Side-chain recognition of a BrnT family toxin by a nanobody

Target, a BrnT family toxin from an Anaerolineales bacterium: MEFEWDEQKAQGNILKHRIHFRQVIPAFFDPFRLEYADPEQSEERIRLIGQVQGRIVFVVYTWRGDAVRIISARKATKDEREKYNAG

Starting nanobody: EVQLQASGGGLVQPGGSLRLSCAASGITVRDYAMSWYRQAPGKQREVVATILSERLIVYQDSVEGRFTISRDMAKNTVYLQMNSLKPEDTAVYFCNAISLRRFDENYWGQGTQVTVSS

Structure prediction before any mutation:
């Protein structure tokens, strides 16, 4: 499986959220992650709430063929962490 | 058909070391994201370490520098070397495998107890 992203968006994400997209890759392999479609976007984007290094992150991604394209990543909000912990 | 057998737990004094093993059958560890999780009494299961490839290894902040995840392709086994153990490392440790090709193949091993106490 391959992960990809726009390098300028990745740099902007570091400046805004202090998270590089590479750092959230393990959240995709969190067996307790939550995923749901983004109803405000065209059908392609997926929201993920998952754990990395004991921290809960919120990731937006889309499929590009067999690759995952990361669009944005940030720390989860309190409400998102509560959703994650409630299952 | 798929089995992950975790072993190597035990009782150890603070500052001690243990090596956990997760022997896999029915899958090839090269094709899976292999993780160690742990669960202390009354707490949720939490990730300890994940190996996706030799170049992509991730640790929980509280264990980085003390724990090392590795794998042996010939033995189809994943290891967790735990050094400088602390009482807060006391937990049941679980091995997990998620397919690198499609994240919805998810396998758990049985737990192995690690107890760190005087």

The site centred on the target's helical residues P26, F28 and F29 and the adjoining loop, including P31, F32 and R33. The nanobody initially met it with CDR2, CDR3, one CDR1 residue and part of its framework. All structures and binding outcomes here were computed, and none was measured. Numbering is sequential along each chain and follows no antibody scheme. Every mutation was in the binder, and the baseline means the best design at the time.

Trial 1. V to T at position 58 in CDR2, with F to W at position 103 in CDR3, gave a probably much worse binder. V58 had rested against the target's P26 and Q53, while F103 had occupied a hydrophobic patch formed by the target's M1, F28, F29, W63 and V68. The variant had no reliable pose. The larger indole may have crowded that patch, but neither mutation was isolated.

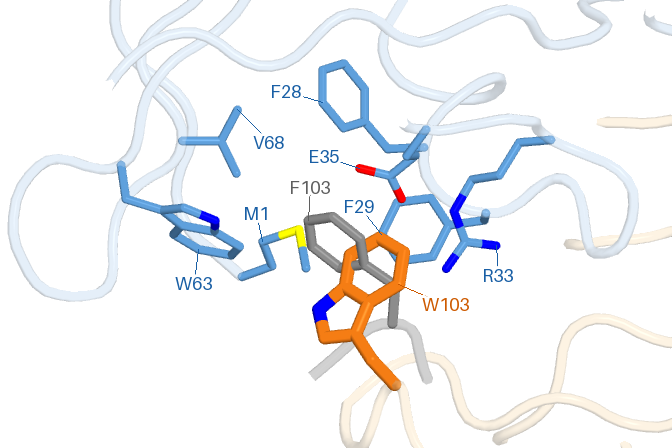
F to W at position 103 is shown near target residues F28, F29 and W63, with the old side chain gray, the new one orange and the target's residues blue. Dashes in these pictures mark polar contacts in a single prediction; a bond that most other predictions lack is treated as absent in the text.

Trial 2. With V to S at position 58, interaction with the target was predicted to be disfavoured. No dependable pose emerged, but the small, polar serine presumably offered less nonpolar surface to the target's P26 and Q53.

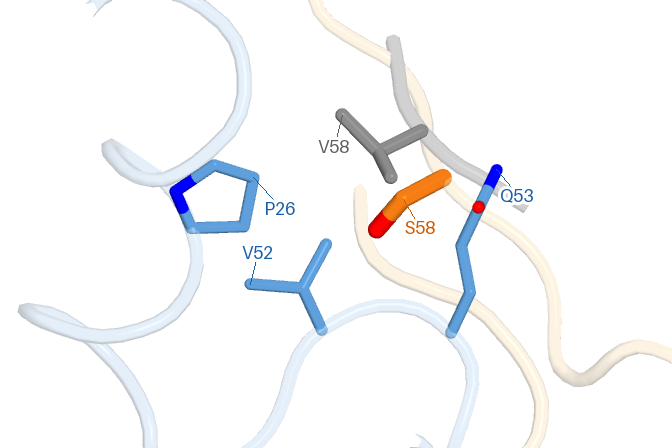
V to S at position 58 is shown with the target's P26, V52 and Q53.

Trial 3. Of the baseline and a variant with L to I at position 100 in CDR3, the better predicted binder was the baseline. L100 had leaned on the target's F29. Isoleucine is comparably hydrophobic, and the variant could not be placed with confidence, so the contacts left the loss unexplained.

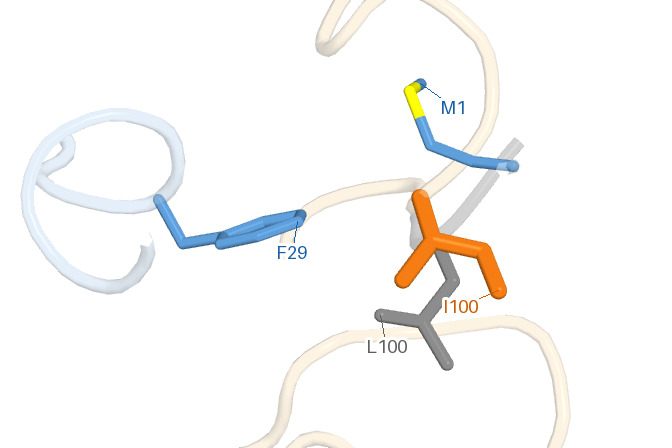
L to I at position 100 is shown with the target's M1 and F29.

Trial 4. Introduced together, L to Q at position 52 in CDR2, R to I at position 102 in CDR3 and F to W at position 103 produced a large predicted loss in binding. The pose became uncertain. R102 had only grazed the target's M1, so likelier causes were the polar amide replacing a leucine against the target's F29, or the bulky W103 again.

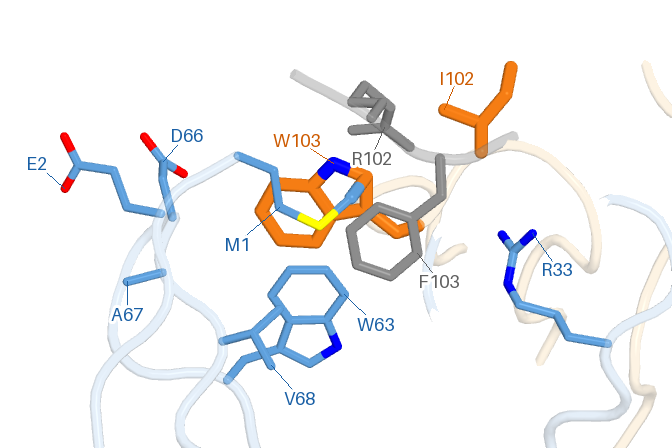
F to W at position 103 and R to I at position 102 are shown near the target's M1, W63 and D66.

Trial 5. With L to I at position 52, the binder far outperformed the baseline in predicted binding. Leucine had touched only the target's F29, whereas isoleucine reached P26 as well. Branching nearer the backbone apparently let it lie against both rings without adding bulk. This variant became the baseline.

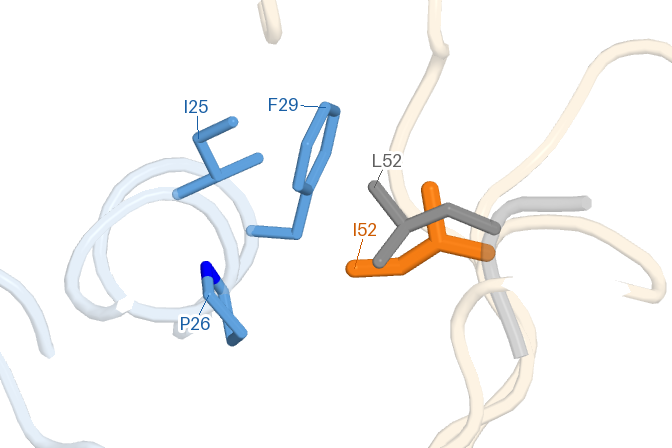
L to I at position 52 is shown with the target's I25, P26 and F29.

Trial 6. I to L at position 52, I to L at position 98 in CDR3 and F to R at position 103 made a probably much worse binder. The mutations reversed the previous gain, reshaped a side chain lying on the target's F29 and P31, and replaced an aromatic ring with a charged group. Without a trustworthy pose, their effects could not be separated.

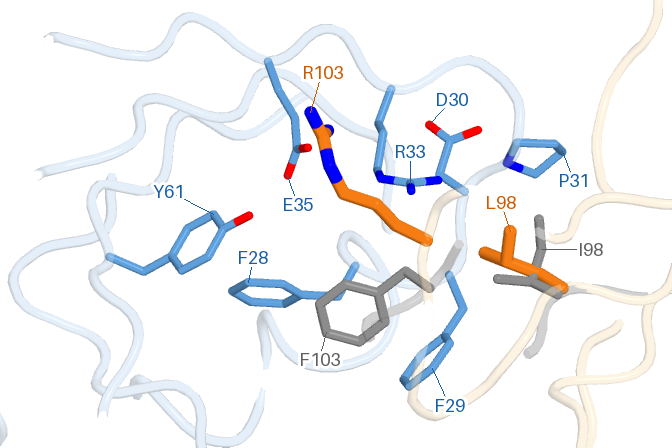
F to R at position 103 and I to L at position 98, laid onto the earlier design's pose, are shown near the target's F29, P31 and E35.

Trial 7. Under L to K at position 100 and R to N at position 102, predicted interaction was essentially unaffected. Lysine kept the contact with the target's F29, presumably through its hydrocarbon stem. R102, which in this baseline touched the target's W63, hydrogen-bonded to the G65 backbone and formed a salt bridge with D66, gave way to an asparagine that merely brushed M1. The binder's D104 gained a possibly compensating salt bridge to the target's R33, though near the like-charged E35. The baseline stood.

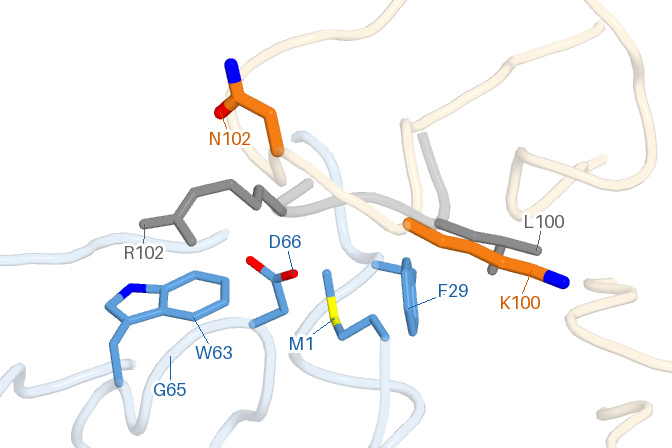
R to N at position 102 and L to K at position 100 are shown near the target's F29, G65 and D66.

Trial 8. Between the baseline and a variant with R to D at position 55 in CDR2 and F to R at position 103, the better predicted binder was the variant. Position 55 made no lasting contact either way. R103 kept contact with the target's M1 and F29, gave up F3, W63 and V68, and added a salt bridge to E35 and hydrogen bonds to Y61 and the F28 backbone. These polar partners may have outweighed both the nearby positive charge of the target's R33 and the loss of the binder's R102 salt bridge. Both mutations were carried forward.

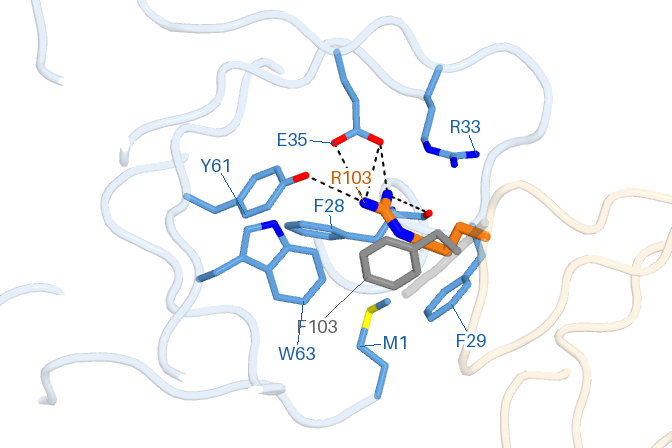
F to R at position 103 is shown near the target's F28, R33, E35 and Y61.

Trial 9. Introducing I to M at position 52, Y to N at position 59 in CDR2 and R to Q at position 103 produced a large predicted loss, with no convincing pose. Glutamine could not form a salt bridge with the target's E35, and flexible methionine may have fitted P26 and F29 poorly. Y59 had bonded to the target's Q53 through its backbone, leaving its side chain's role unclear.

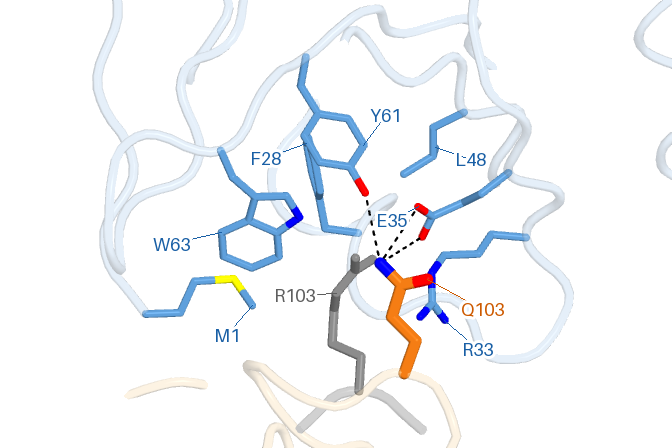
R to Q at position 103 is shown near the target's F28, E35 and Y61.

Trial 10. With S to D at position 99 in CDR3 and L to I at position 100, the binder was predicted to underperform the baseline. Position 99 still only skimmed the target's F29, and I100 added contact with M1. Elsewhere, however, the binder's D61 lost its salt bridge to the target's R55. An added local contact thus did not guarantee a better interface.

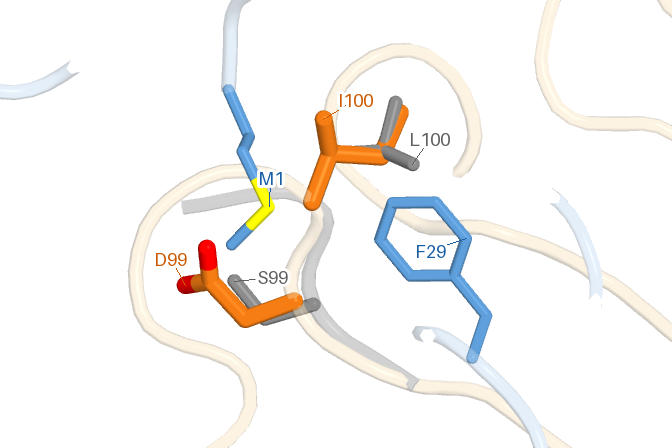
L to I at position 100 and S to D at position 99 are shown with the target's M1 and F29.

Trial 11. V to T at position 58, R to M at position 103 and D to N at position 104 in CDR3 amounted to a probably neutral change. T58 kept the target's Q53 but lost P26, and N104 scarcely reached R33. M103 gave up the E35 salt bridge but nestled against the target's M1, F28, F29 and W63, suggesting that hydrophobic contact could substitute for polar bonds here. The baseline was retained.

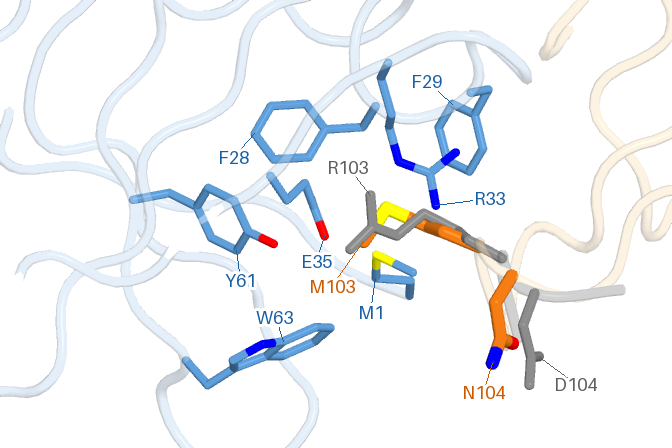
R to M at position 103 and D to N at position 104 are shown near the target's F28, R33, E35 and W63.

Trial 12. Under L to D at position 56 in CDR2, Y to W at position 59 and R to K at position 103, interaction was predicted to be strongly disfavoured. No pose was well supported. Aspartate put a charge where leucine had met the target's nonpolar I25, and lysine lacked arginine's broad array of hydrogen-bond donors. Either, or the larger W59, could have contributed.

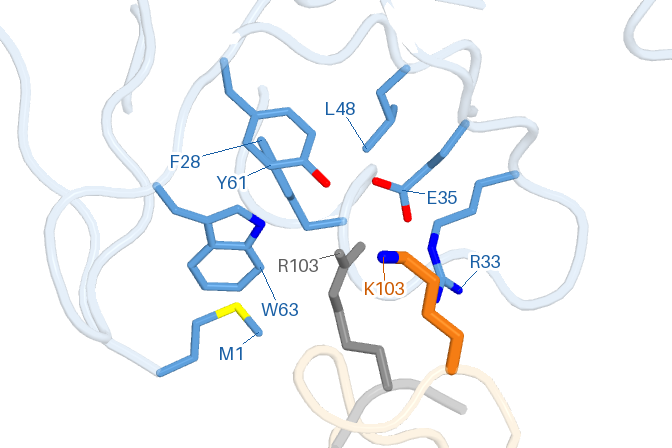
R to K at position 103, laid onto the earlier design's pose, is shown near the target's F28, E35 and Y61.

Trial 13. Comparing the baseline with a variant carrying I to V at position 98, R to S at position 101 and R to N at position 102, all in CDR3, the better predicted binder was the variant. V98 kept the target's F29 but released P31, and the other two positions had no persistent contacts before or after. The binder seemed to resettle: its T50 met the target's P26, and its V47 and D55 backbones bonded to the target's Q51 and R22. Meanwhile the binder's Y37 left the target's F32, and its Y59 and R103 lost backbone hydrogen bonds. No single mutation could be credited, and all three entered the baseline.

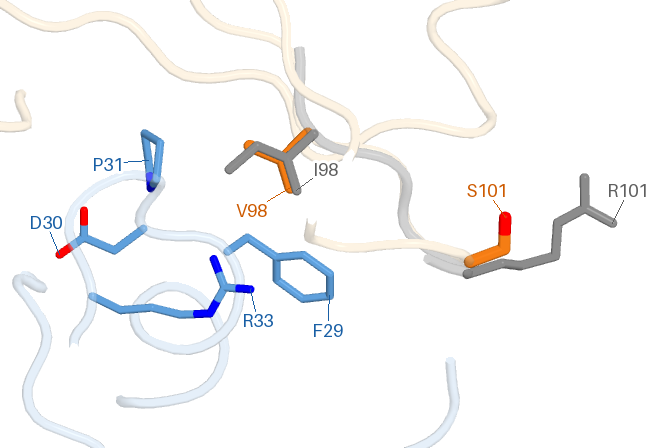
I to V at position 98 and R to S at position 101 are shown near the target's F29, D30 and P31.

Trial 14. Introduced alone, R to F at position 103 produced a predicted loss in binding. The ring regained the hydrophobic patch, including the target's F3, W63 and V68, but forfeited the E35 salt bridge and the hydrogen bond to the F28 backbone. The binder's newly gained V47, T50 and D55 contacts also vanished. Arginine evidently suited this background better, perhaps by steadying the whole pose.

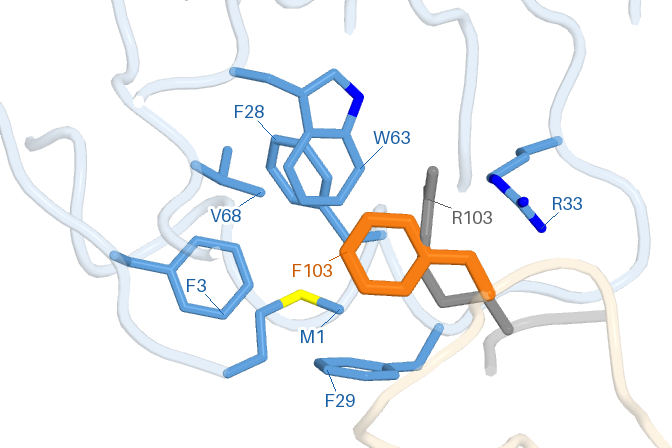
R to F at position 103 is shown near the target's F28, F29, W63 and V68.

Trial 15. With L to S at position 56, the binder fell far below the baseline in predicted binding. Leucine had lain against the target's R22 and I25, whereas serine hardly reached I25, and the binder's I52 also lost the target's P26. The leucine therefore seemed both to cover the helix and to support neighbouring contacts.

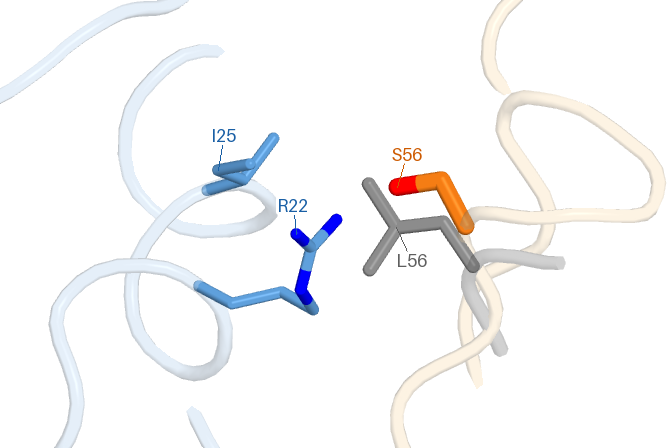
L to S at position 56 is shown with the target's R22 and I25.

Trial 16. I to L at position 52 with L to V at position 100 was probably a neutral change. Both new side chains touched the target's F29, but L52 lost I25 and P26. The contacts did not explain why this cost so little, given trial 5; the changed background or V100 may have compensated. Neither mutation was kept.

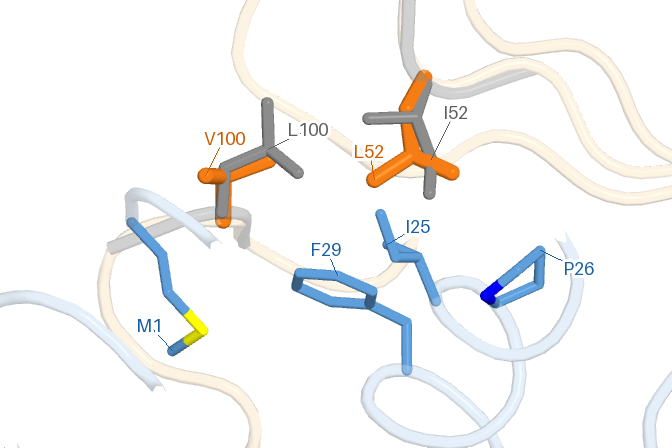
I to L at position 52 and L to V at position 100 are shown with the target's I25, P26 and F29.

The best design overall came from trial 13 and carried I52, D55, V98, S101, N102 and R103. It had a confidently modelled interface and was predicted to bind far better than the start.

Final nanobody: EVQLQASGGGLVQPGGSLRLSCAASGITVRDYAMSWYRQAPGKQREVVATIISEDLIVYQDSVEGRFTISRDMAKNTVYLQMNSLKPEDTAVYFCNAVSLSNRDENYWGQGTQVTVSS

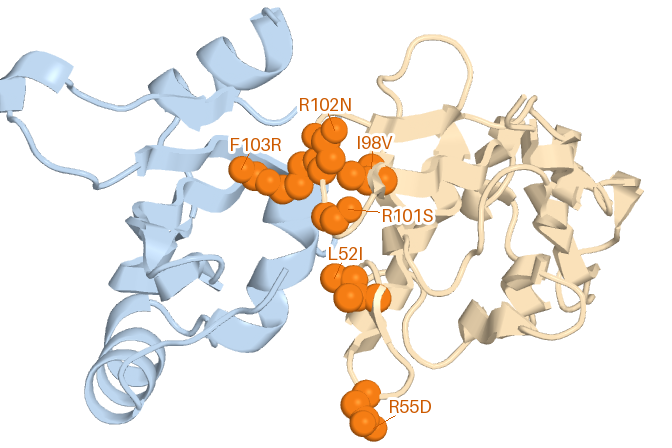
The whole final complex is shown with the target pale blue, the binder pale orange and the side chains that differ from the start as orange spheres.

The predictions favoured nonpolar cover for the target's I25, P26 and F29. The binder supplied it with leucine at 56, valine at 58 and isoleucine at 52, although the advantage of I52 over leucine appeared to depend on context. Its A33, V98 and L100 further surrounded the target's F29, while framework W108 covered P31 and F32. At binder position 103, the predictions preferred arginine to phenylalanine in the final background, where it reached the target's E35 and F28 backbone; methionine was tolerated in one combination. The binder's D104 paired with the target's R33, and arginines at binder positions 101 and 102 appeared dispensable.

The predictions argued against serine at binder positions 56 or 58 and isoleucine at 100. Tryptophan, glutamine and lysine at 103 appeared only in poorly scoring combinations, which warranted caution without establishing individual blame.